Side-chain replacements in an antibody Fv against a Bifidobacterium DNA-binding protein

The target is a DNA-binding protein from Bifidobacterium, represented by this sequence: MGIQADELKDASRIPLKDRLAWTLPQAASLYGIDYDGLRQAVNQGDVDTFRPPSKRGTPSRRRIRREEMDRYIKTLEE

The starting Fv, numbered sequentially along each chain, is: VH: QVQLVQSGAEVKKPGSSVKVSCKASGYTFRNFATHWVRQAPGQGLEWIGYIYPAGGTTEYNQNFKDKATITADESTNTAYMELSSLRSEDTAFYFCARSHFGALYWGQGTTVTVSS VL: DIQLTQSPSSLSASVGDRVTMSCKSSQSLLDSLDLLDDLAWYQQKPGKAPKLLIYWADTLESGVPSRFSGSGSGTDFTLTISSLQPEDIATYYCHQNLGPPTFGGGTKLEIK

Every structure and effect described here comes from computational prediction, and none has been confirmed by experiment.

Step 1. VH Y50->K raises predicted affinity over the starting design. This CDR-H2 position only grazes target Q40, whether it holds tyrosine or lysine, so direct contacts do not explain the gain. A positive charge may suit a site that includes target D34 and D36, but that is an inference. The variant becomes the reference, the best design so far, on which the next replacement is made and judged.

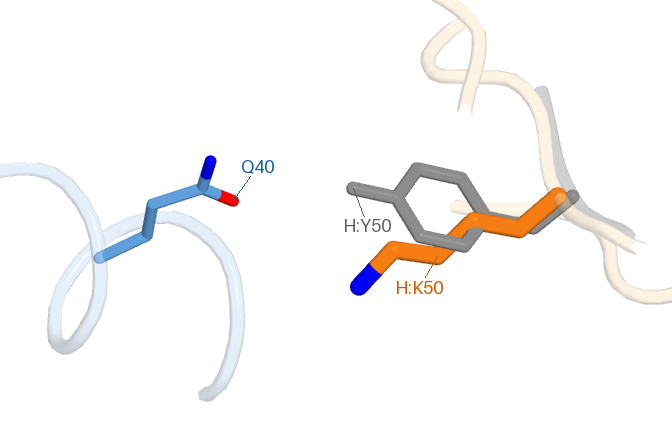
VH Y50->K beside target Q40, with the old side chain in gray, the new one in orange and the target residue in blue. The close-ups each come from a single predicted structure, whose polar contacts are dashed; a bond that most other predictions lack is treated as absent in the text.

Step 2. With VL L33->I, predicted binding is essentially unchanged. The CDR-L1 leucine lies against target V42 and R62 and shares a backbone hydrogen bond with R62. Isoleucine, which branches closer to the backbone, still bonds to R62 but rests on target R39, V42 and N43. Nearby, VL D34 trades target P25 for L24 and loses its bond to target R61. Gains and losses appear to cancel, and leucine stays.

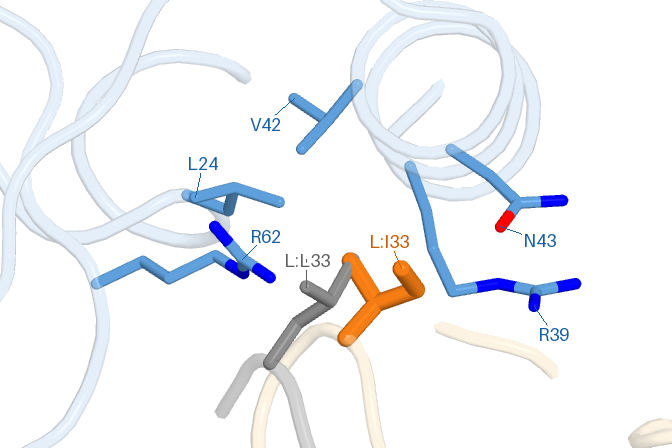
VL L33->I with target L24, R39, V42, N43 and R62.

Step 3. VH N31->D makes predicted binding far weaker. The CDR-H1 asparagine hydrogen-bonds to the backbone of target G32 and lies against target I33. Aspartate does neither, keeping only the main-chain bond to target D34. Although similar in shape, it cannot donate a side-chain hydrogen bond, and it brings negative charge to an acidic patch, which probably accounts for the loss. A new salt bridge from VH R30 to target E78 does not compensate, and VH E74 also comes close to that acidic residue. The replacement is discarded.

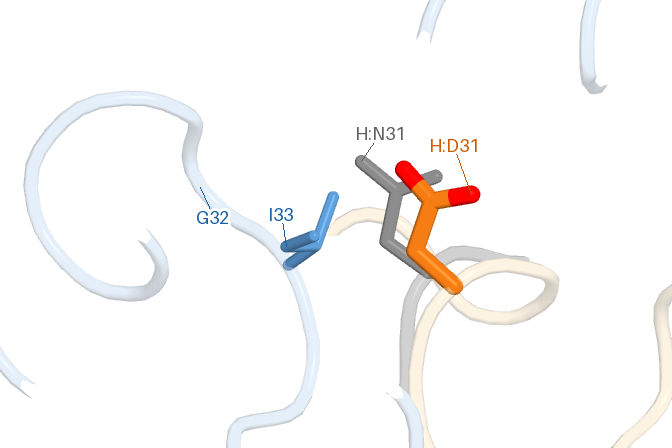
VH N31->D with target G32 and I33.

Step 4. VH F101->L lowers predicted affinity. The CDR-H3 phenylalanine sits against target P25 and Y35, both of which leucine scarcely reaches, and VL D34 also loses contact with target P25. Proline and tyrosine rings are good partners for a flat aromatic face, so a smaller aliphatic side chain seems insufficient here. The reference keeps phenylalanine.

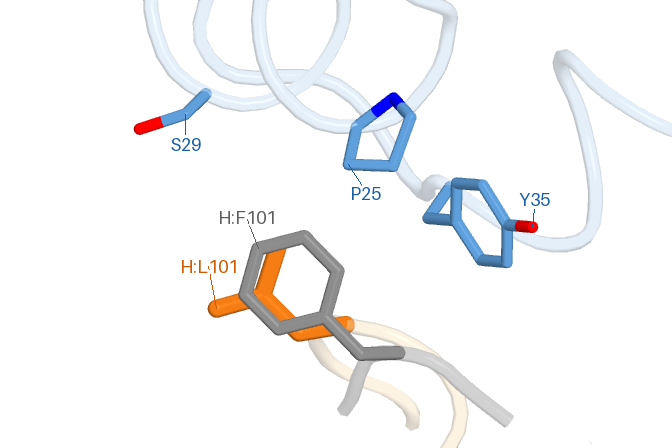
VH F101->L with target P25, S29 and Y35.

Step 5. After VH G102->N, predicted affinity stays about level. In the reference, glycine makes only marginal contact with target Y35 and D36, and asparagine merely brushes Y35. The surroundings adjust: VH F101 reaches target S29 and VL D31 settles against target R39, while VL L33 loses its main-chain bond to target R62 and VL D34 its close fit to target P25 and Y35. The added side chain seems to redistribute contacts without net benefit, and it is not carried forward.

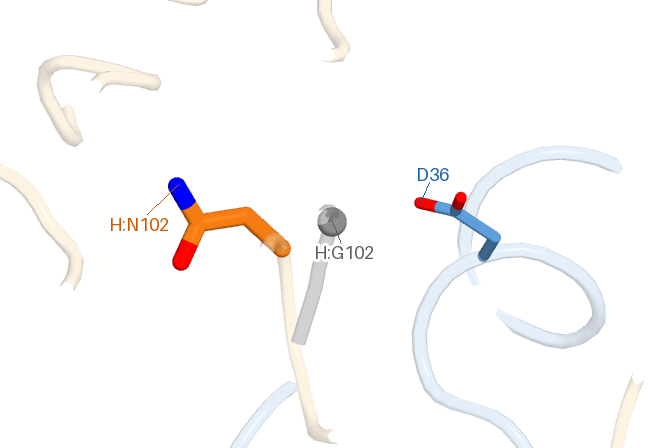
VH G102->N with target D36.

Step 6. The pair VH N31->R/VH G55->R gives stronger predicted binding. VH R31 preserves the contact with target I33 and the main-chain bond to target D34. It bonds to the backbone of target Y31 instead of G32, reaches target I73 and forms a salt bridge with target E77. In CDR-H2, where glycine has no stable contact, VH R55 lies against target A41, hydrogen-bonds to target Q44 and Y72, and pairs with target D46. VH A54 also meets target L76. Long cationic side chains plausibly extend the interface to outlying carboxylates, although the share of each arginine cannot be separated. Both enter the reference.

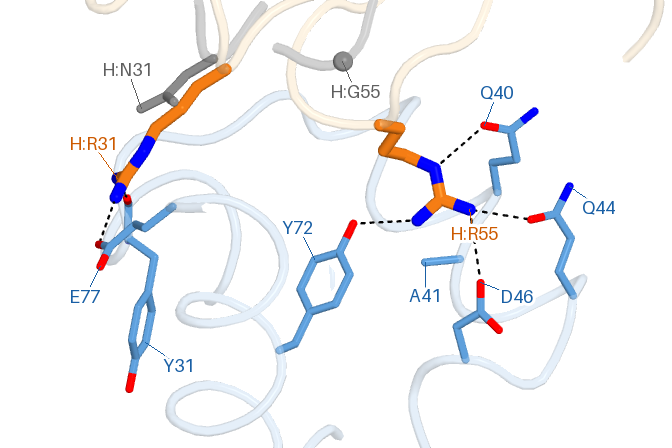
VH N31->R/VH G55->R with target Y31, Q40, A41, Q44, D46, Y72 and E77.

Step 7. With VH R30->H/VH F32->R, predicted affinity falls sharply. Histidine loses the hydrogen bond that VH R30 makes to the backbone of target L76. Arginine at VH 32 only skims target G32, I33 and D34, the stretch that phenylalanine covers. CDR-H2 loosens as well, with VH A54 leaving target L76 and VH R55 leaving target A41 and Q44. Either replacement or both could be responsible, and neither is kept.

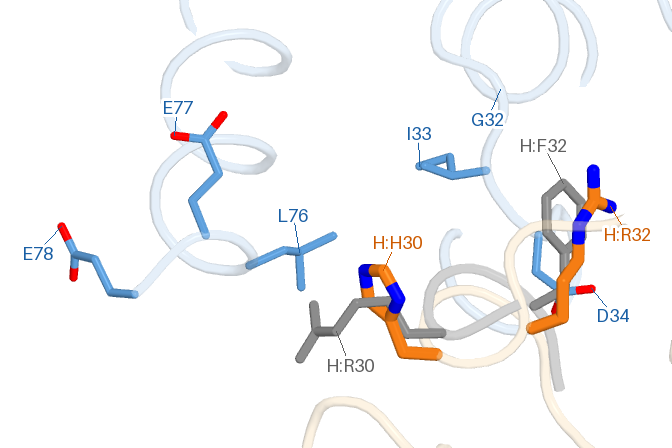
VH R30->H/VH F32->R with target G32, I33, D34, L76, E77 and E78.

Step 8. VH A33->I strengthens predicted binding. The backbone hydrogen bond to target D34 persists, and the larger side chain now rests against target D36. VH S99 also regains a hydrogen bond to target D36 that is present in the starting design. A closer fit around this aspartate apparently outweighs the contacts lost between VH A54 and target L76, VH R55 and target A41, and VH E59 and target Q40. Isoleucine is carried forward.

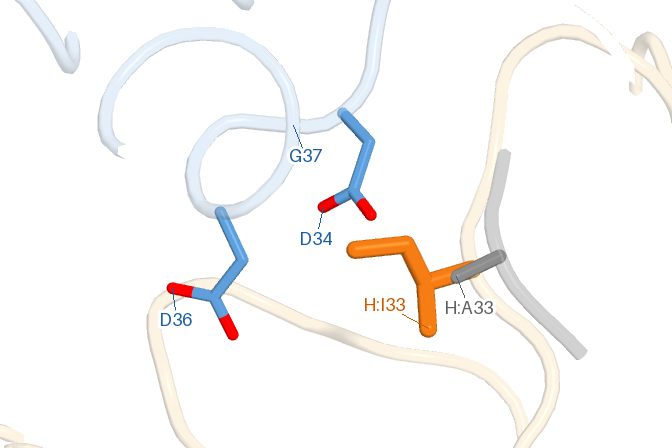
VH A33->I with target D34, D36 and G37.

Step 9. For VH A54->G/VL L33->V, predicted binding is weaker. Glycine gives up the faint contact of VH A54 with target L76. Valine keeps the interactions of VL L33 with target R62 but touches target L24 in place of V42. The bond from VH R55 to target Q44 disappears, as does the contact of VL D34 with target P25. A more flexible CDR-H2 or a shorter side chain in CDR-L1 could each explain the decline, and the reference stands.

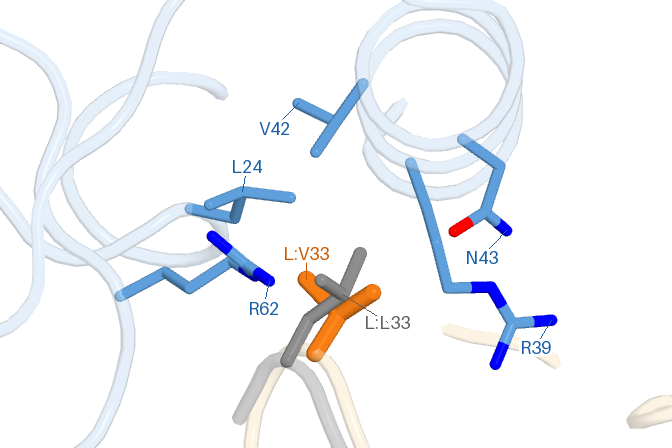
VL L33->V with target L24, R39, V42, N43 and R62.

Step 10. VH P53->L has no appreciable effect on predicted affinity. Neither residue makes a lasting contact with the target, and the only gain is that VH R55 returns to target A41. The position seems to tolerate leucine because it lies outside the contact surface. Proline is retained.

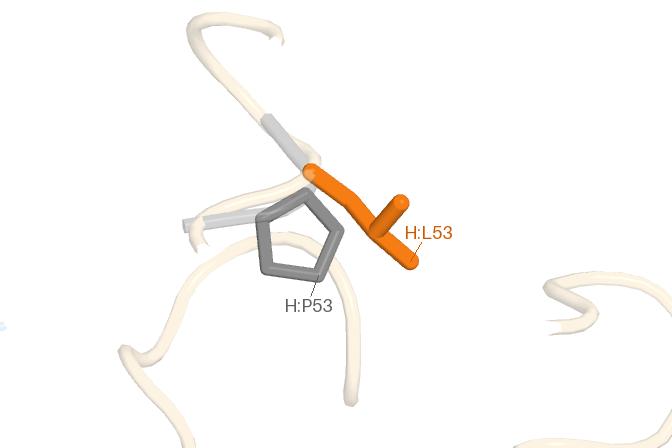
VH P53->L, with no target residue near enough to be drawn.

Step 11. On making VL D34->W, predicted affinity falls. The aspartate lies against target P25 and Y35, hydrogen-bonds to Y35 and bonds through its backbone to target R61. Tryptophan exchanges these for a broad contact with target L24, R39, V42, T49, R62 and I64. Meanwhile VL L33 loses target V42, VL L35 loses target S60, and VH S99 no longer bonds to target D36. The wider contact apparently fails to repay the lost hydrogen bonds and disturbed neighbours, so aspartate remains.

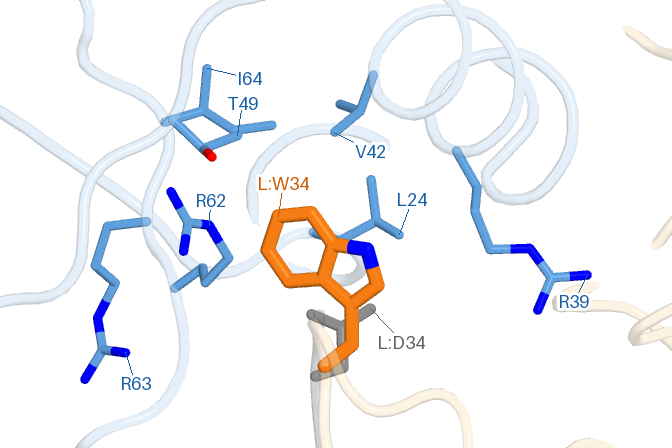
VL D34->W with target L24, R39, V42, T49, R62 and I64.

Step 12. VH F101->W/VL L98->F leaves predicted binding much as it is. Tryptophan maintains the contacts with target P25 and Y35 and adds target S29, consistent with the aromatic preference suggested by step 4. In CDR-L3, phenylalanine loses the slight contact that leucine has with target R39. Among other shifts, VL W56 gains target Y35 and VH S99 loses its bond to target D36. The replacements may each be neutral or may offset one another, and neither is adopted.

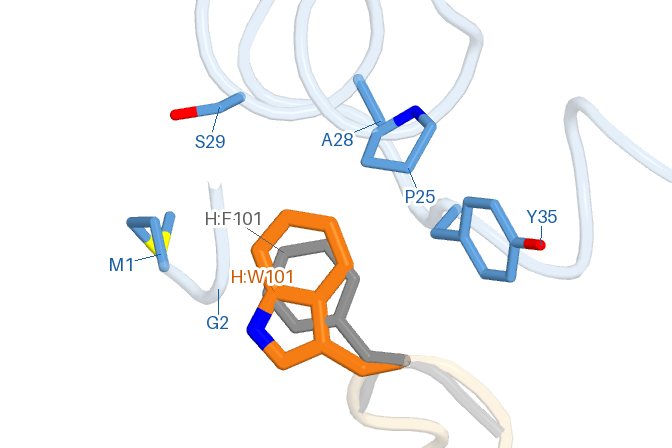
VH F101->W with target P25, A28, S29 and Y35.

Step 13. VH S99->K causes a large fall in predicted affinity. The CDR-H3 serine hydrogen-bonds to target D34 and D36. With lysine, the complex cannot be placed reliably, so there are no new contacts to interpret. Its charge complements the aspartates, but the side chain is probably too long for a space that suits a small hydroxyl group. The reference keeps serine.

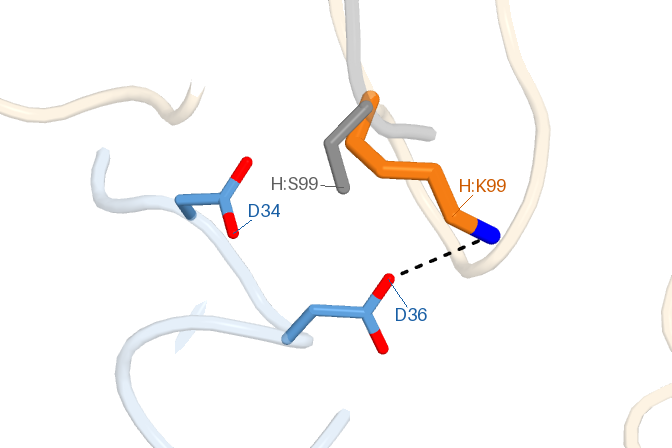
VH S99->K with target D34 and D36.

Step 14. With VH T57->I, predicted affinity hardly moves. Threonine and isoleucine alike only brush target Q40, which suggests that the hydroxyl contributes little at this edge of CDR-H2. Contacts of VH A54 with target L76 and VH R55 with target A41 return without evident benefit, and threonine stays.

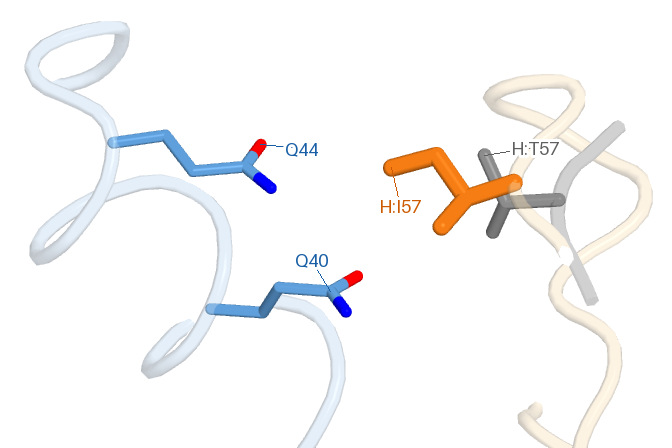
VH T57->I with target Q40 and Q44.

Step 15. VL L33->I, now made on a reference that includes steps 6 and 8, again gives about the same predicted binding. As in step 2, isoleucine rests on target R39, V42 and N43 rather than V42 and R62, while keeping a backbone bond to R62. VL L36 gains target R61 and VL W56 gains target Y35, whereas VH R55 loses its polar links to target Q44 and D46, and VL D34 leaves target P25. These changes appear to balance, and leucine is retained.

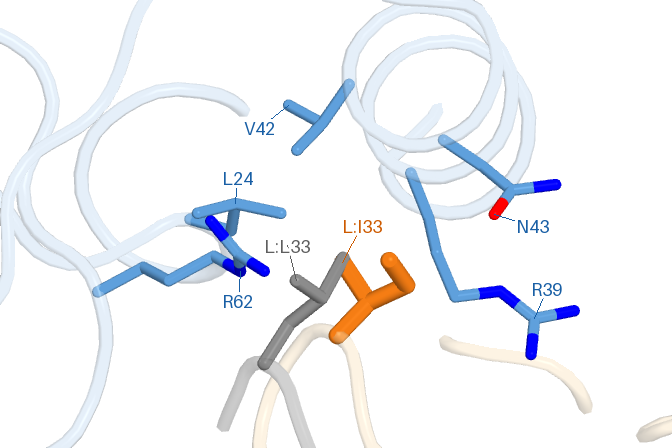
VL L33->I with target L24, R39, V42, N43 and R62.

The best design overall is the reference established in step 8. It carries VH N31->R/VH A33->I/VH Y50->K/VH G55->R with an unchanged VL. Its interface is modelled with confidence, and its predicted binding is far stronger than that of the starting design.

Its sequence is: VH: QVQLVQSGAEVKKPGSSVKVSCKASGYTFRRFITHWVRQAPGQGLEWIGKIYPARGTTEYNQNFKDKATITADESTNTAYMELSSLRSEDTAFYFCARSHFGALYWGQGTTVTVSS VL: DIQLTQSPSSLSASVGDRVTMSCKSSQSLLDSLDLLDDLAWYQQKPGKAPKLLIYWADTLESGVPSRFSGSGSGTDFTLTISSLQPEDIATYYCHQNLGPPTFGGGTKLEIK

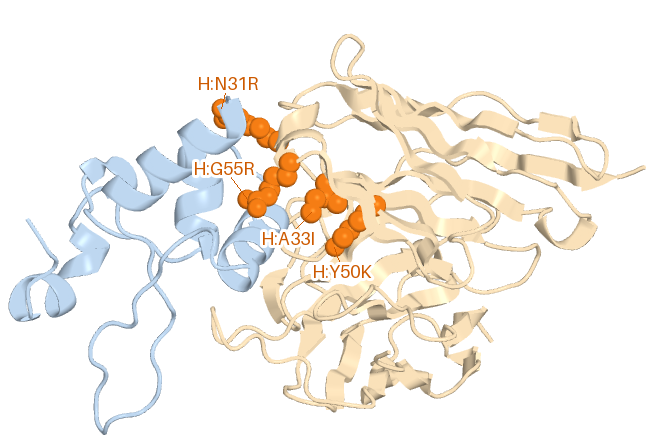
The whole final complex, with the target in pale blue, the Fv in pale orange and the side chains that differ from the start as orange spheres.

The predictions favor a binder that fits closely around the target segment from G32 to D36. Target D34 and D36 are met mainly by neutral hydrogen bonds, from the small side chain of VH S99, the amide of VL N97 and the backbones of VH I33 and VH G102. Isoleucine serves better than alanine at VH 33. Aromatic rings flank this centre, with VH F32 over target G32 to D34 and VH F101 against target P25 and Y35.

Positive charge is favored where there appears to be room for it. Arginines at VH 31 and VH 55, tested only together, reach target E77 and D46, and lysine at VH 50 helps without a clear direct partner. In CDR-L1, leucine or isoleucine suits VL 33 beside target V42, aspartate at VL 34 bonds to target Y35, and VL D31 and VL D38 pair with target R39.

The predictions argue against aspartate at VH 31, lysine at VH 99, leucine in place of the ring at VH 101 and tryptophan at VL 34. They also disfavor the pairs VH R30->H/VH F32->R and VH A54->G/VL L33->V. Overall, they favor preserving the compact hydrogen-bonded centre and its aromatic neighbours while extending long basic side chains toward the acidic residues at the rim.